# Reshaping a nanobody against an antibiotic biosynthesis monooxygenase

Our target is an antibiotic biosynthesis monooxygenase from Actinomycetota.

The target sequence: MIIVLGEATAAGSTLDELIAASLAHVRRSRTEPGCLSHDVARDPENPNRLLFTERWADRADLERHFEVPASREFVATVRRCCGDQFAIATYATGDD

The starting nanobody, numbered sequentially along its chain: EVKLVESGGGLVQPGGSLRLSCAASGSLLSFNIIGWYRQTPGKQRDLVADIILYSFKDYGDSVKGRFTISRDNTKNTVYLQMNSLKPEDTAVYYCYGKINPDSEYWGQGTQVTVSS

In silico complex, binder last:
Amino acid sequence: MIIVLGEATAAGSTLDELIAASLAHVRRSRTEPGCLSHDVARDPENPNRLLFTERWADRADLERHFEVPASREFVATVRRCCGDQFAIATYATGDD
Amino acid sequence: EVKLVESGGGLVQPGGSLRLSCAASGSLLSFNIIGWYRQTPGKQRDLVADIILYSFKDYGDSVKGRFTISRDNTKNTVYLQMNSLKPEDTAVYYCYGKINPDSEYWGQGTQVTVSS
């Protein structure tokens, strides 16, 4: 299983666009093969910051997710709304 | 310490091609942004191309259609294929990366000169 932890911080003027795109992205991503969960939340200590938590069955499923055209469009939106204020980290879990 | 090392710069005629390489000392997969900037004397560094979140490739307007960025995760290397080179592409080319929002990593640069 692969865990993905993400963050993206919008400018105040772009926050609503980022939220809408993030909701569409997580809802569509949940329909992809190997997506076990995909969630987004607002950071209560920084209202312009969104936090992402994802679980993928294996690395191959996650890599296919990155190549989906809608996923690429979401990344472009993140870059536009957030500049360089985004990151993800991926972690392989050990045995169950 | 994370290091980015460029190679492949040089002198080339207009219309020619070069391929730049940037080797990362750690895993390339750690970089949320990895790519290339260029700088001419007296100007700010301009985005040439980068790869964002492993999948989205972004290009500066002046190089779109002529340059191609790619990566090889097994070699921890990112490449810039530069085709149809013009004199205005003459610059120092820097590898650039971010692991998180608070980190920036720059290579030392490689000179590209396009001249007859």

Every structure here, and every gain, loss or tie, comes from computation rather than measurement.

## I33Q/L53Y

We begin with the starting nanobody as the parent and swap two residues. I33, in CDR1, rests against the target's F86, while L53, in CDR2, lies against the target's V75, F86 and I88.

The pair is expected to hurt, so we keep the parent. The mutant has no reliable modelled position on the target. A polar glutamine and a bulky tyrosine could each disturb this hydrophobic patch, and this mutant cannot separate them.

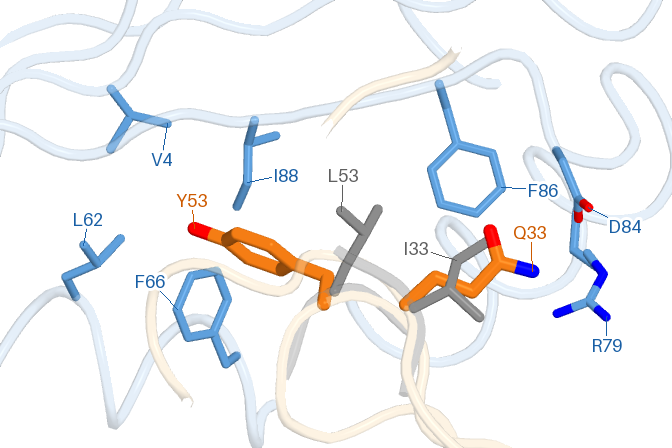
I33Q/L53Y laid onto the parent's pose, with old side chains gray, new ones orange and target residues, including F66, F86 and I88, blue. Only one of the repeated predictions is pictured each time, with dashes for its possible hydrogen bonds; the text follows the consensus of the predictions, so the two can differ.

## I99L

Over in CDR3, I99 has no consistent contact with the target. Exchanging it for leucine is expected to make little difference, and the parent stays.

L99 only grazes the target's A89. The binder's N32, I33 and Y37 pick up contacts with target A89, I88 and D84, respectively, but N32 loses its hydrogen bond to the target's I88 backbone. Those changes may roughly cancel.

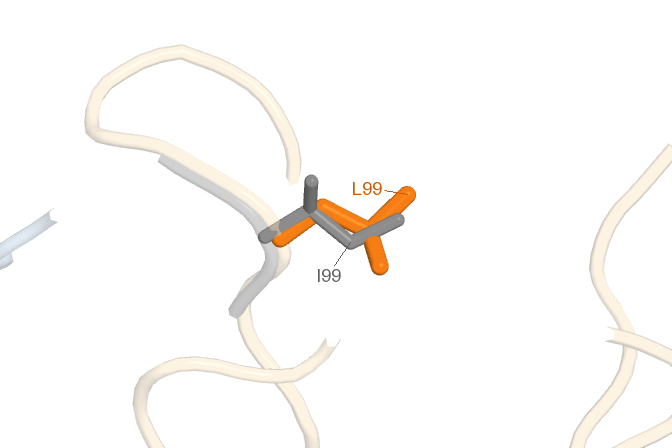
I99L, with the old binder laid onto the new pose and no target residue near enough to draw.

## L53Y

Now take L53Y alone, replacing the leucine that meets the target's V75, F86 and I88.

This swap is expected to hurt, and we drop it. Again the model cannot place the binder with confidence. So tyrosine is enough to cause trouble without I33Q, perhaps because its rigid ring and hydroxyl fit poorly among these nonpolar side chains.

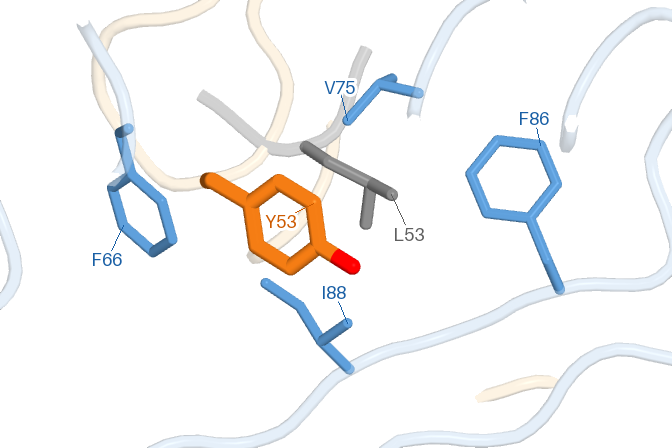
L53Y beside target F66, V75, F86 and I88.

## N32F

N32, in CDR1, touches A87 and I88 on a target strand and hydrogen-bonds to the I88 backbone. With phenylalanine here, we expect essentially a tie, so the parent stands.

The pose shifts, and F32 lies across the target's F86, A87 and I88. The ring cannot make that hydrogen bond, but its extra nonpolar contact may compensate.

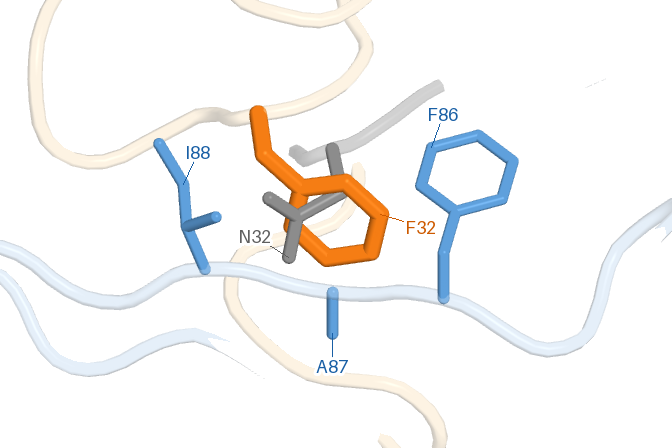
N32F with target F86, A87 and I88.

## P101V

P101, in CDR3, brushes the target's E7 and the stretch from D84 to A87. Valine in its place is expected to help, and this mutant becomes the parent.

V101 settles against target E7 and A87. The binder's N32 reaches target A89, and L53 reaches A89 and T90, although N32 loses its backbone hydrogen bond and I52 leaves target F86. Removing proline's ring plausibly frees the loop to seat itself better along the strand.

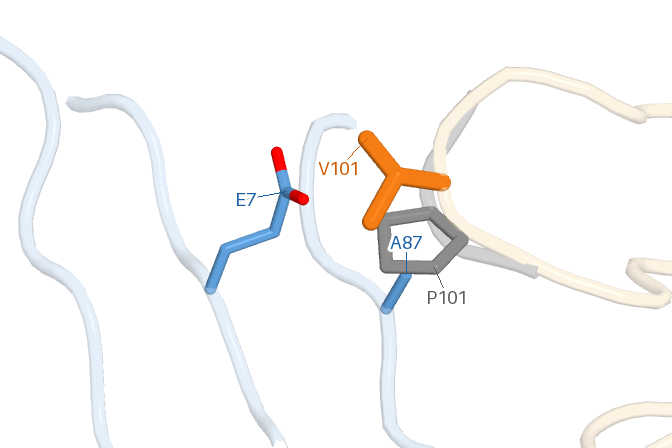
P101V near target E7 and A87, with the old binder laid onto the new pose.

## L29S/Y54F

Next come L29 in CDR1 and Y54 in CDR2. Y54 started out against the target's F66 and I88, but in the current parent neither residue holds a steady contact.

Together, the swaps are expected to help, and we carry both forward. S29 stays off the target, while F54 nestles among the target's helical R59, L62 and E63 and its strand residue T90. The binder's D58 also gains contact with target R79. Shedding the hydroxyl may let the ring bury itself, though we cannot divide the credit between the swaps.

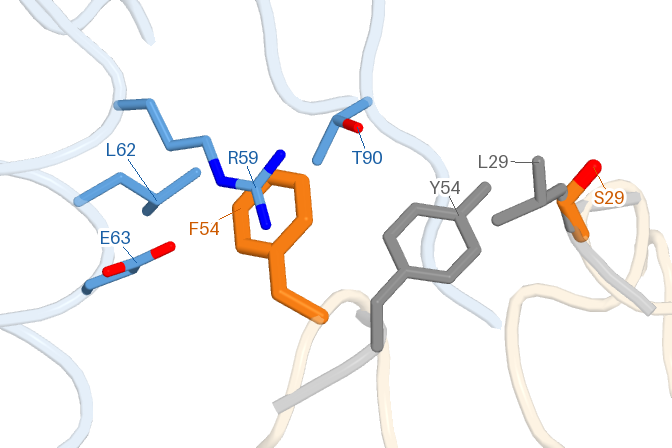
L29S/Y54F, with target R59, L62, E63 and T90.

## I33F/Y96A

Here we enlarge I33, which rests on the target's F86, and shrink Y96, which skims the target's D84 from the base of CDR3.

We expect this combination to hurt badly, and we discard it. No trustworthy pose emerges. Phenylalanine might crowd the interface, or alanine might remove support for the loop; either could be responsible.

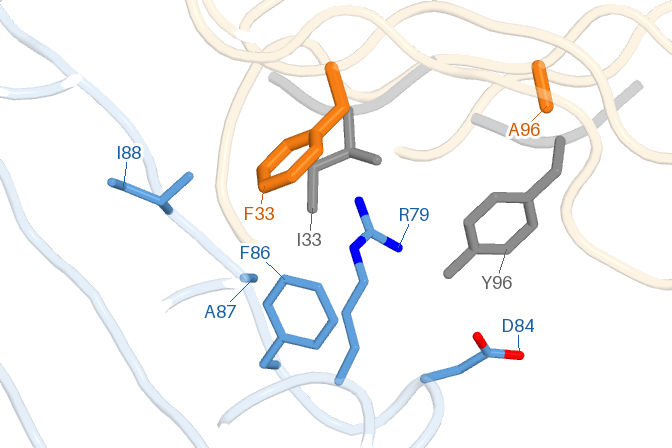
I33F/Y96A with target R79, D84, F86, A87 and I88.

## L53V

Back to L53, which now sits against the target's F66, I88, A89 and T90. Shortening it to valine is expected to be about neutral, so leucine stays.

V53 gives up A89 but keeps F66, I88 and T90. Apparently a smaller branched hydrocarbon can still do the job.

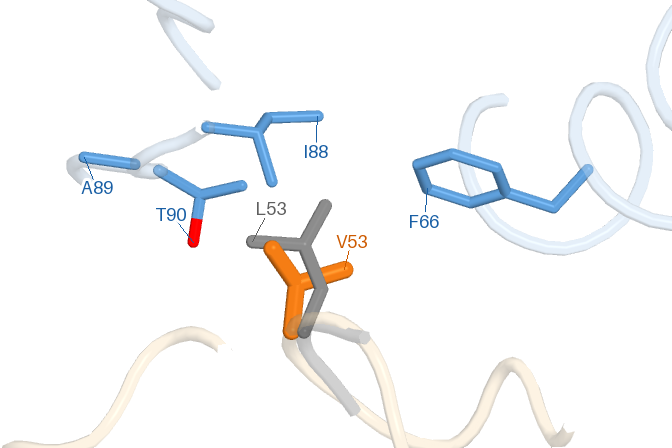
L53V among target F66, I88, A89 and T90.

## N32Y/D58I

In this parent, N32 again hydrogen-bonds to the target's I88 backbone and touches I88 and A89. D58, in CDR2, forms a salt bridge with the target's R79.

Swapping both is expected to hurt severely, and the parent is unchanged. The model finds no convincing arrangement for the complex. Isoleucine cannot pair with arginine's charge, and tyrosine may crowd the strand. Phenylalanine was tolerated at 32, but in an earlier parent, so we cannot pin this on D58I.

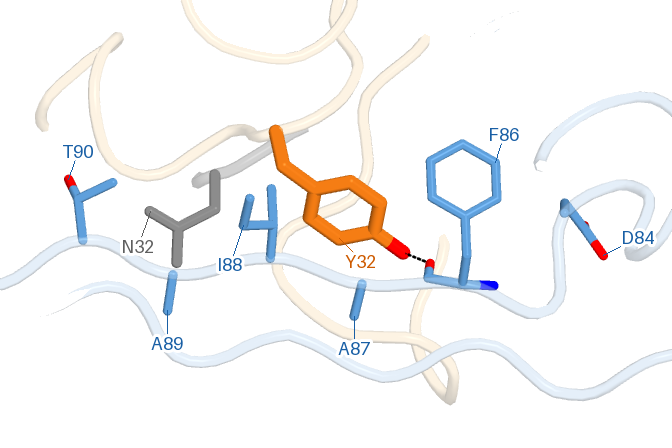
N32Y, from the N32Y/D58I mutant, with target D84 and F86 through T90.

## D102N

D102 is a CDR3 residue without a lasting target contact. Removing its charge with asparagine should, by prediction, neither help nor hurt, and we leave it behind.

N102 also stays clear of the target, while the binder's D58 loses some contact with target R79. The charge at 102 seems to matter little.

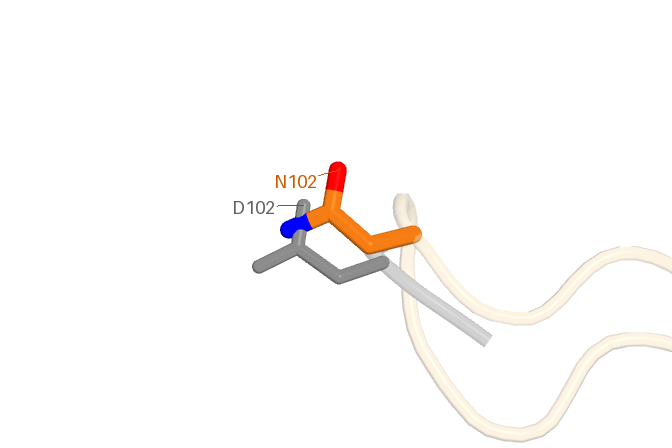
D102N, with no target residue close enough to show.

## K98V

K98, in CDR3, hydrogen-bonds to the backbone of the target's D84 and F86, where a loop leads into the strand.

Valine here is expected to hurt a great deal, so we keep lysine. The mutant has no dependable pose. Lysine can extend an amino group toward backbone carbonyls, whereas valine has neither the reach nor a side-chain donor. We have probably removed an anchor.

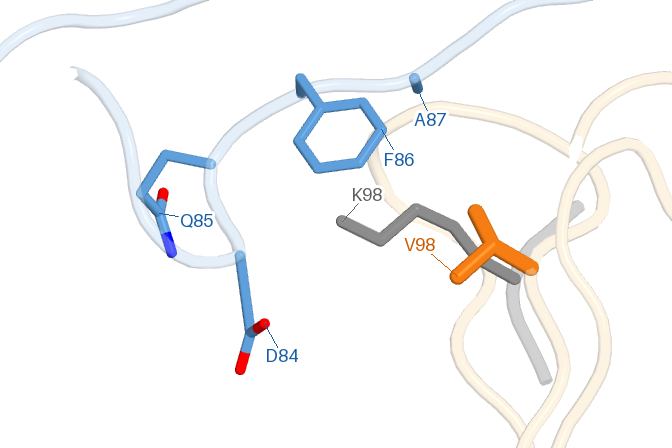
K98V beside target D84, Q85, F86 and A87.

## E104V

E104, also in CDR3, holds its negative charge close to that of the target's D84. The swap to valine is expected to help, giving us a new parent.

V104 makes no steady target contact. The binder even loses some packing, between D58 and target R79 and between V101 and target A87. The likely benefit is relief from charge repulsion: a swap can pay without adding a contact.

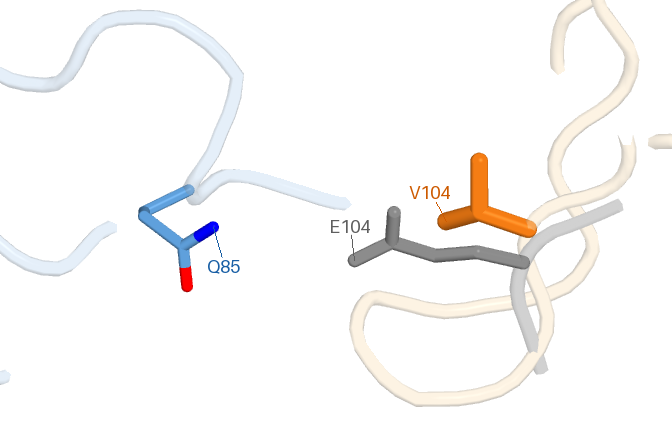
E104V near target Q85.

## N32F/L53M

This mutant changes two residues along the target strand. N32 touches the target's I88 and A89, and L53 touches its F66, I88, A89 and T90.

The expected effect is to hurt, and neither swap is kept. F32 lies on target F86 and A87 instead, and M53 retains only F66 and I88. The binder's F54 trades target T90 for F66. Retreat from the A89–T90 end of the strand may explain the loss.

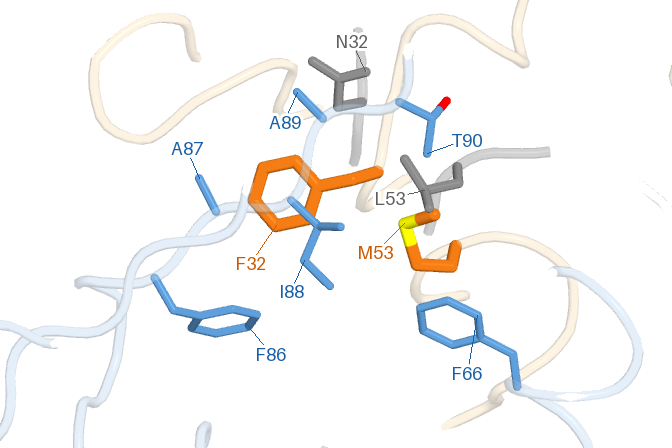
N32F/L53M with target F66 and F86 through T90.

## L53M

What about methionine alone, replacing the leucine against target F66, I88, A89 and T90?

It is expected to hurt greatly, more than it does alongside N32F, so the parent holds. M53 keeps F66, I88 and T90 and exchanges A89 for L62, while the binder's V101 loses target Q85 and F86. The contacts hardly explain so large a drop. Taking leucine, valine, tyrosine and methionine together, we can infer a preference for compact, branched side chains.

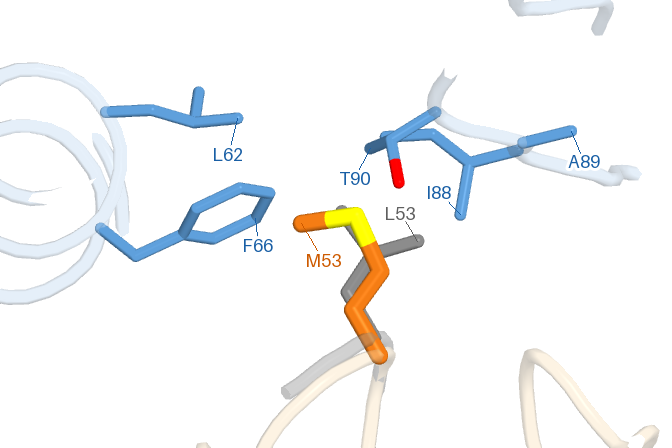
L53M among target L62, F66, I88, A89 and T90.

## F56K

F56, in CDR2, leans on the target's helical residues F66, R72 and V75. A lysine there is expected to hurt, and phenylalanine stays.

K56 still touches R72 but loses F66 and V75. It also puts a positive charge beside that arginine, so lost hydrophobic contact and repulsion probably both contribute.

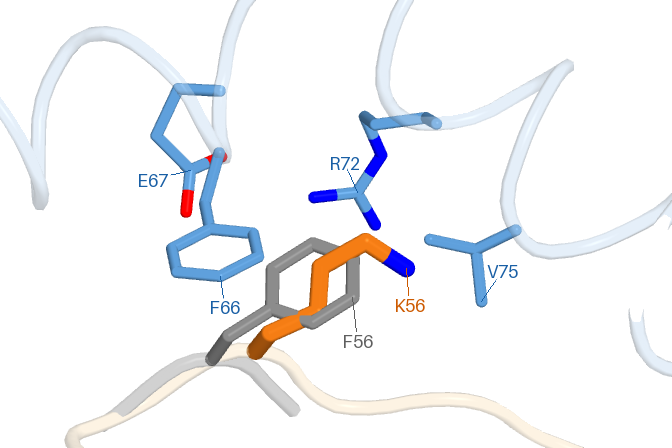
F56K with target F66, E67, R72 and V75.

## N100M

N100, in CDR3, makes only glancing contact with the target's A87. Methionine is expected to leave things much as they are, and we do not adopt it.

M100 touches A87 just as lightly, although the binder's V101 regains contact with it. The longer side chain seems to find little to hold.

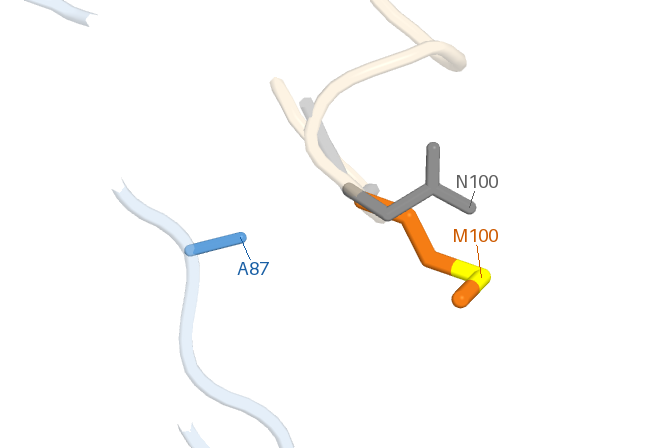
N100M next to target A87.

## N100T/S103L

We change N100 again, at the fringe of target A87, along with S103, a CDR3 neighbor with no regular target contact.

This pair is expected to help, and it becomes the parent. Yet T100 only skims A87, and L103 stays off the target. The contacts do not explain the gain. Loop shape might, but neither swap is tested alone.

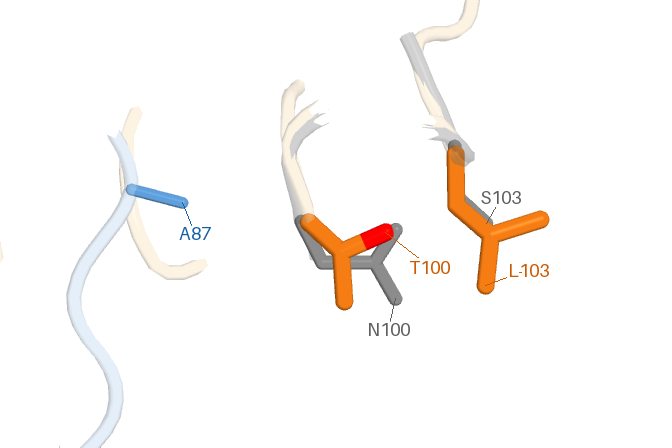
N100T/S103L with target A87.

## N32S/F56R

N32 hydrogen-bonds to the target's I88 backbone and touches I88 and A89, while F56 covers the target's F66, R72 and V75.

Putting in serine and arginine is expected to hurt, so the parent remains. S32 touches only I88, without the hydrogen bond. R56 touches V75 and hydrogen-bonds to the R72 backbone, but brings like charges together.

Elsewhere, the binder's I33 and K98 gain target A87 and I52 gains F86, while L47 loses R79 and L53 loses A89. The result fits the idea that positive charge suits position 56 poorly, though N32S may contribute too.

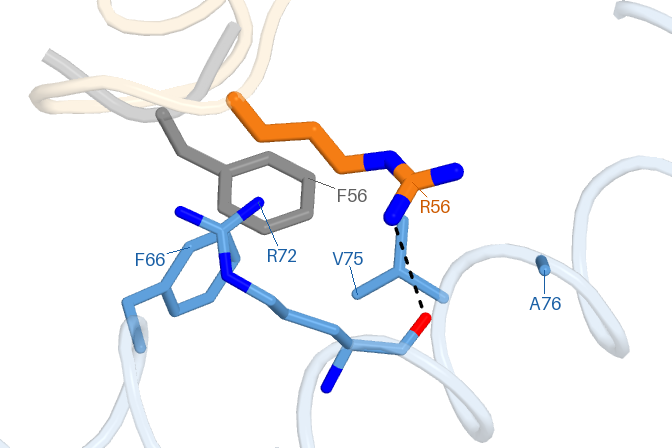
F56R, from the N32S/F56R mutant, with target F66, R72, V75 and A76.

## What this target wants

The best design carries L29S/Y54F/N100T/P101V/S103L/E104V. It is predicted to be far better than the start, with moderate confidence in its modelled interface.

Its sequence: EVKLVESGGGLVQPGGSLRLSCAASGSLSSFNIIGWYRQTPGKQRDLVADIILFSFKDYGDSVKGRFTISRDNTKNTVYLQMNSLKPEDTAVYYCYGKITVDLVYWGQGTQVTVSS

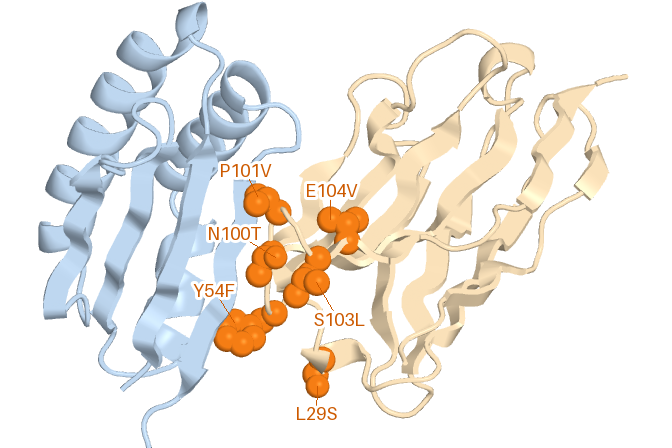
The whole final complex, with the target pale blue, the binder pale orange and side chains that differ from the start as orange spheres.

The predictions favor nonpolar coverage of the target's F86–T90 strand and the neighboring helices. On the binder, that means a branched aliphatic residue at 53, leucine or valine, against target F66, I88 and T90. It means phenylalanine at 56 over target F66, R72 and V75, and valine rather than proline at 101, beside target E7, Q85 and F86. The favored design also has I33 on target F86 and F54 by target L62 and T90, although those positions were only changed in pairs.

Polar contacts appear to hold this surface in place. The clearest case is the binder's K98, bonded to the backbone of target D84 and F86. The binder's D50 and D58 form salt bridges with target R79, and its N32 and K57 hydrogen-bond to target I88 and R72. These look worth preserving, though N32 gave way to phenylalanine at little predicted cost in the starting design, and the others were never changed alone.

Finally, the predictions favor avoiding tyrosine or methionine at binder position 53, the loss of K98, positive charge at 56 beside the target's R72, and negative charge at 104 beside its D84.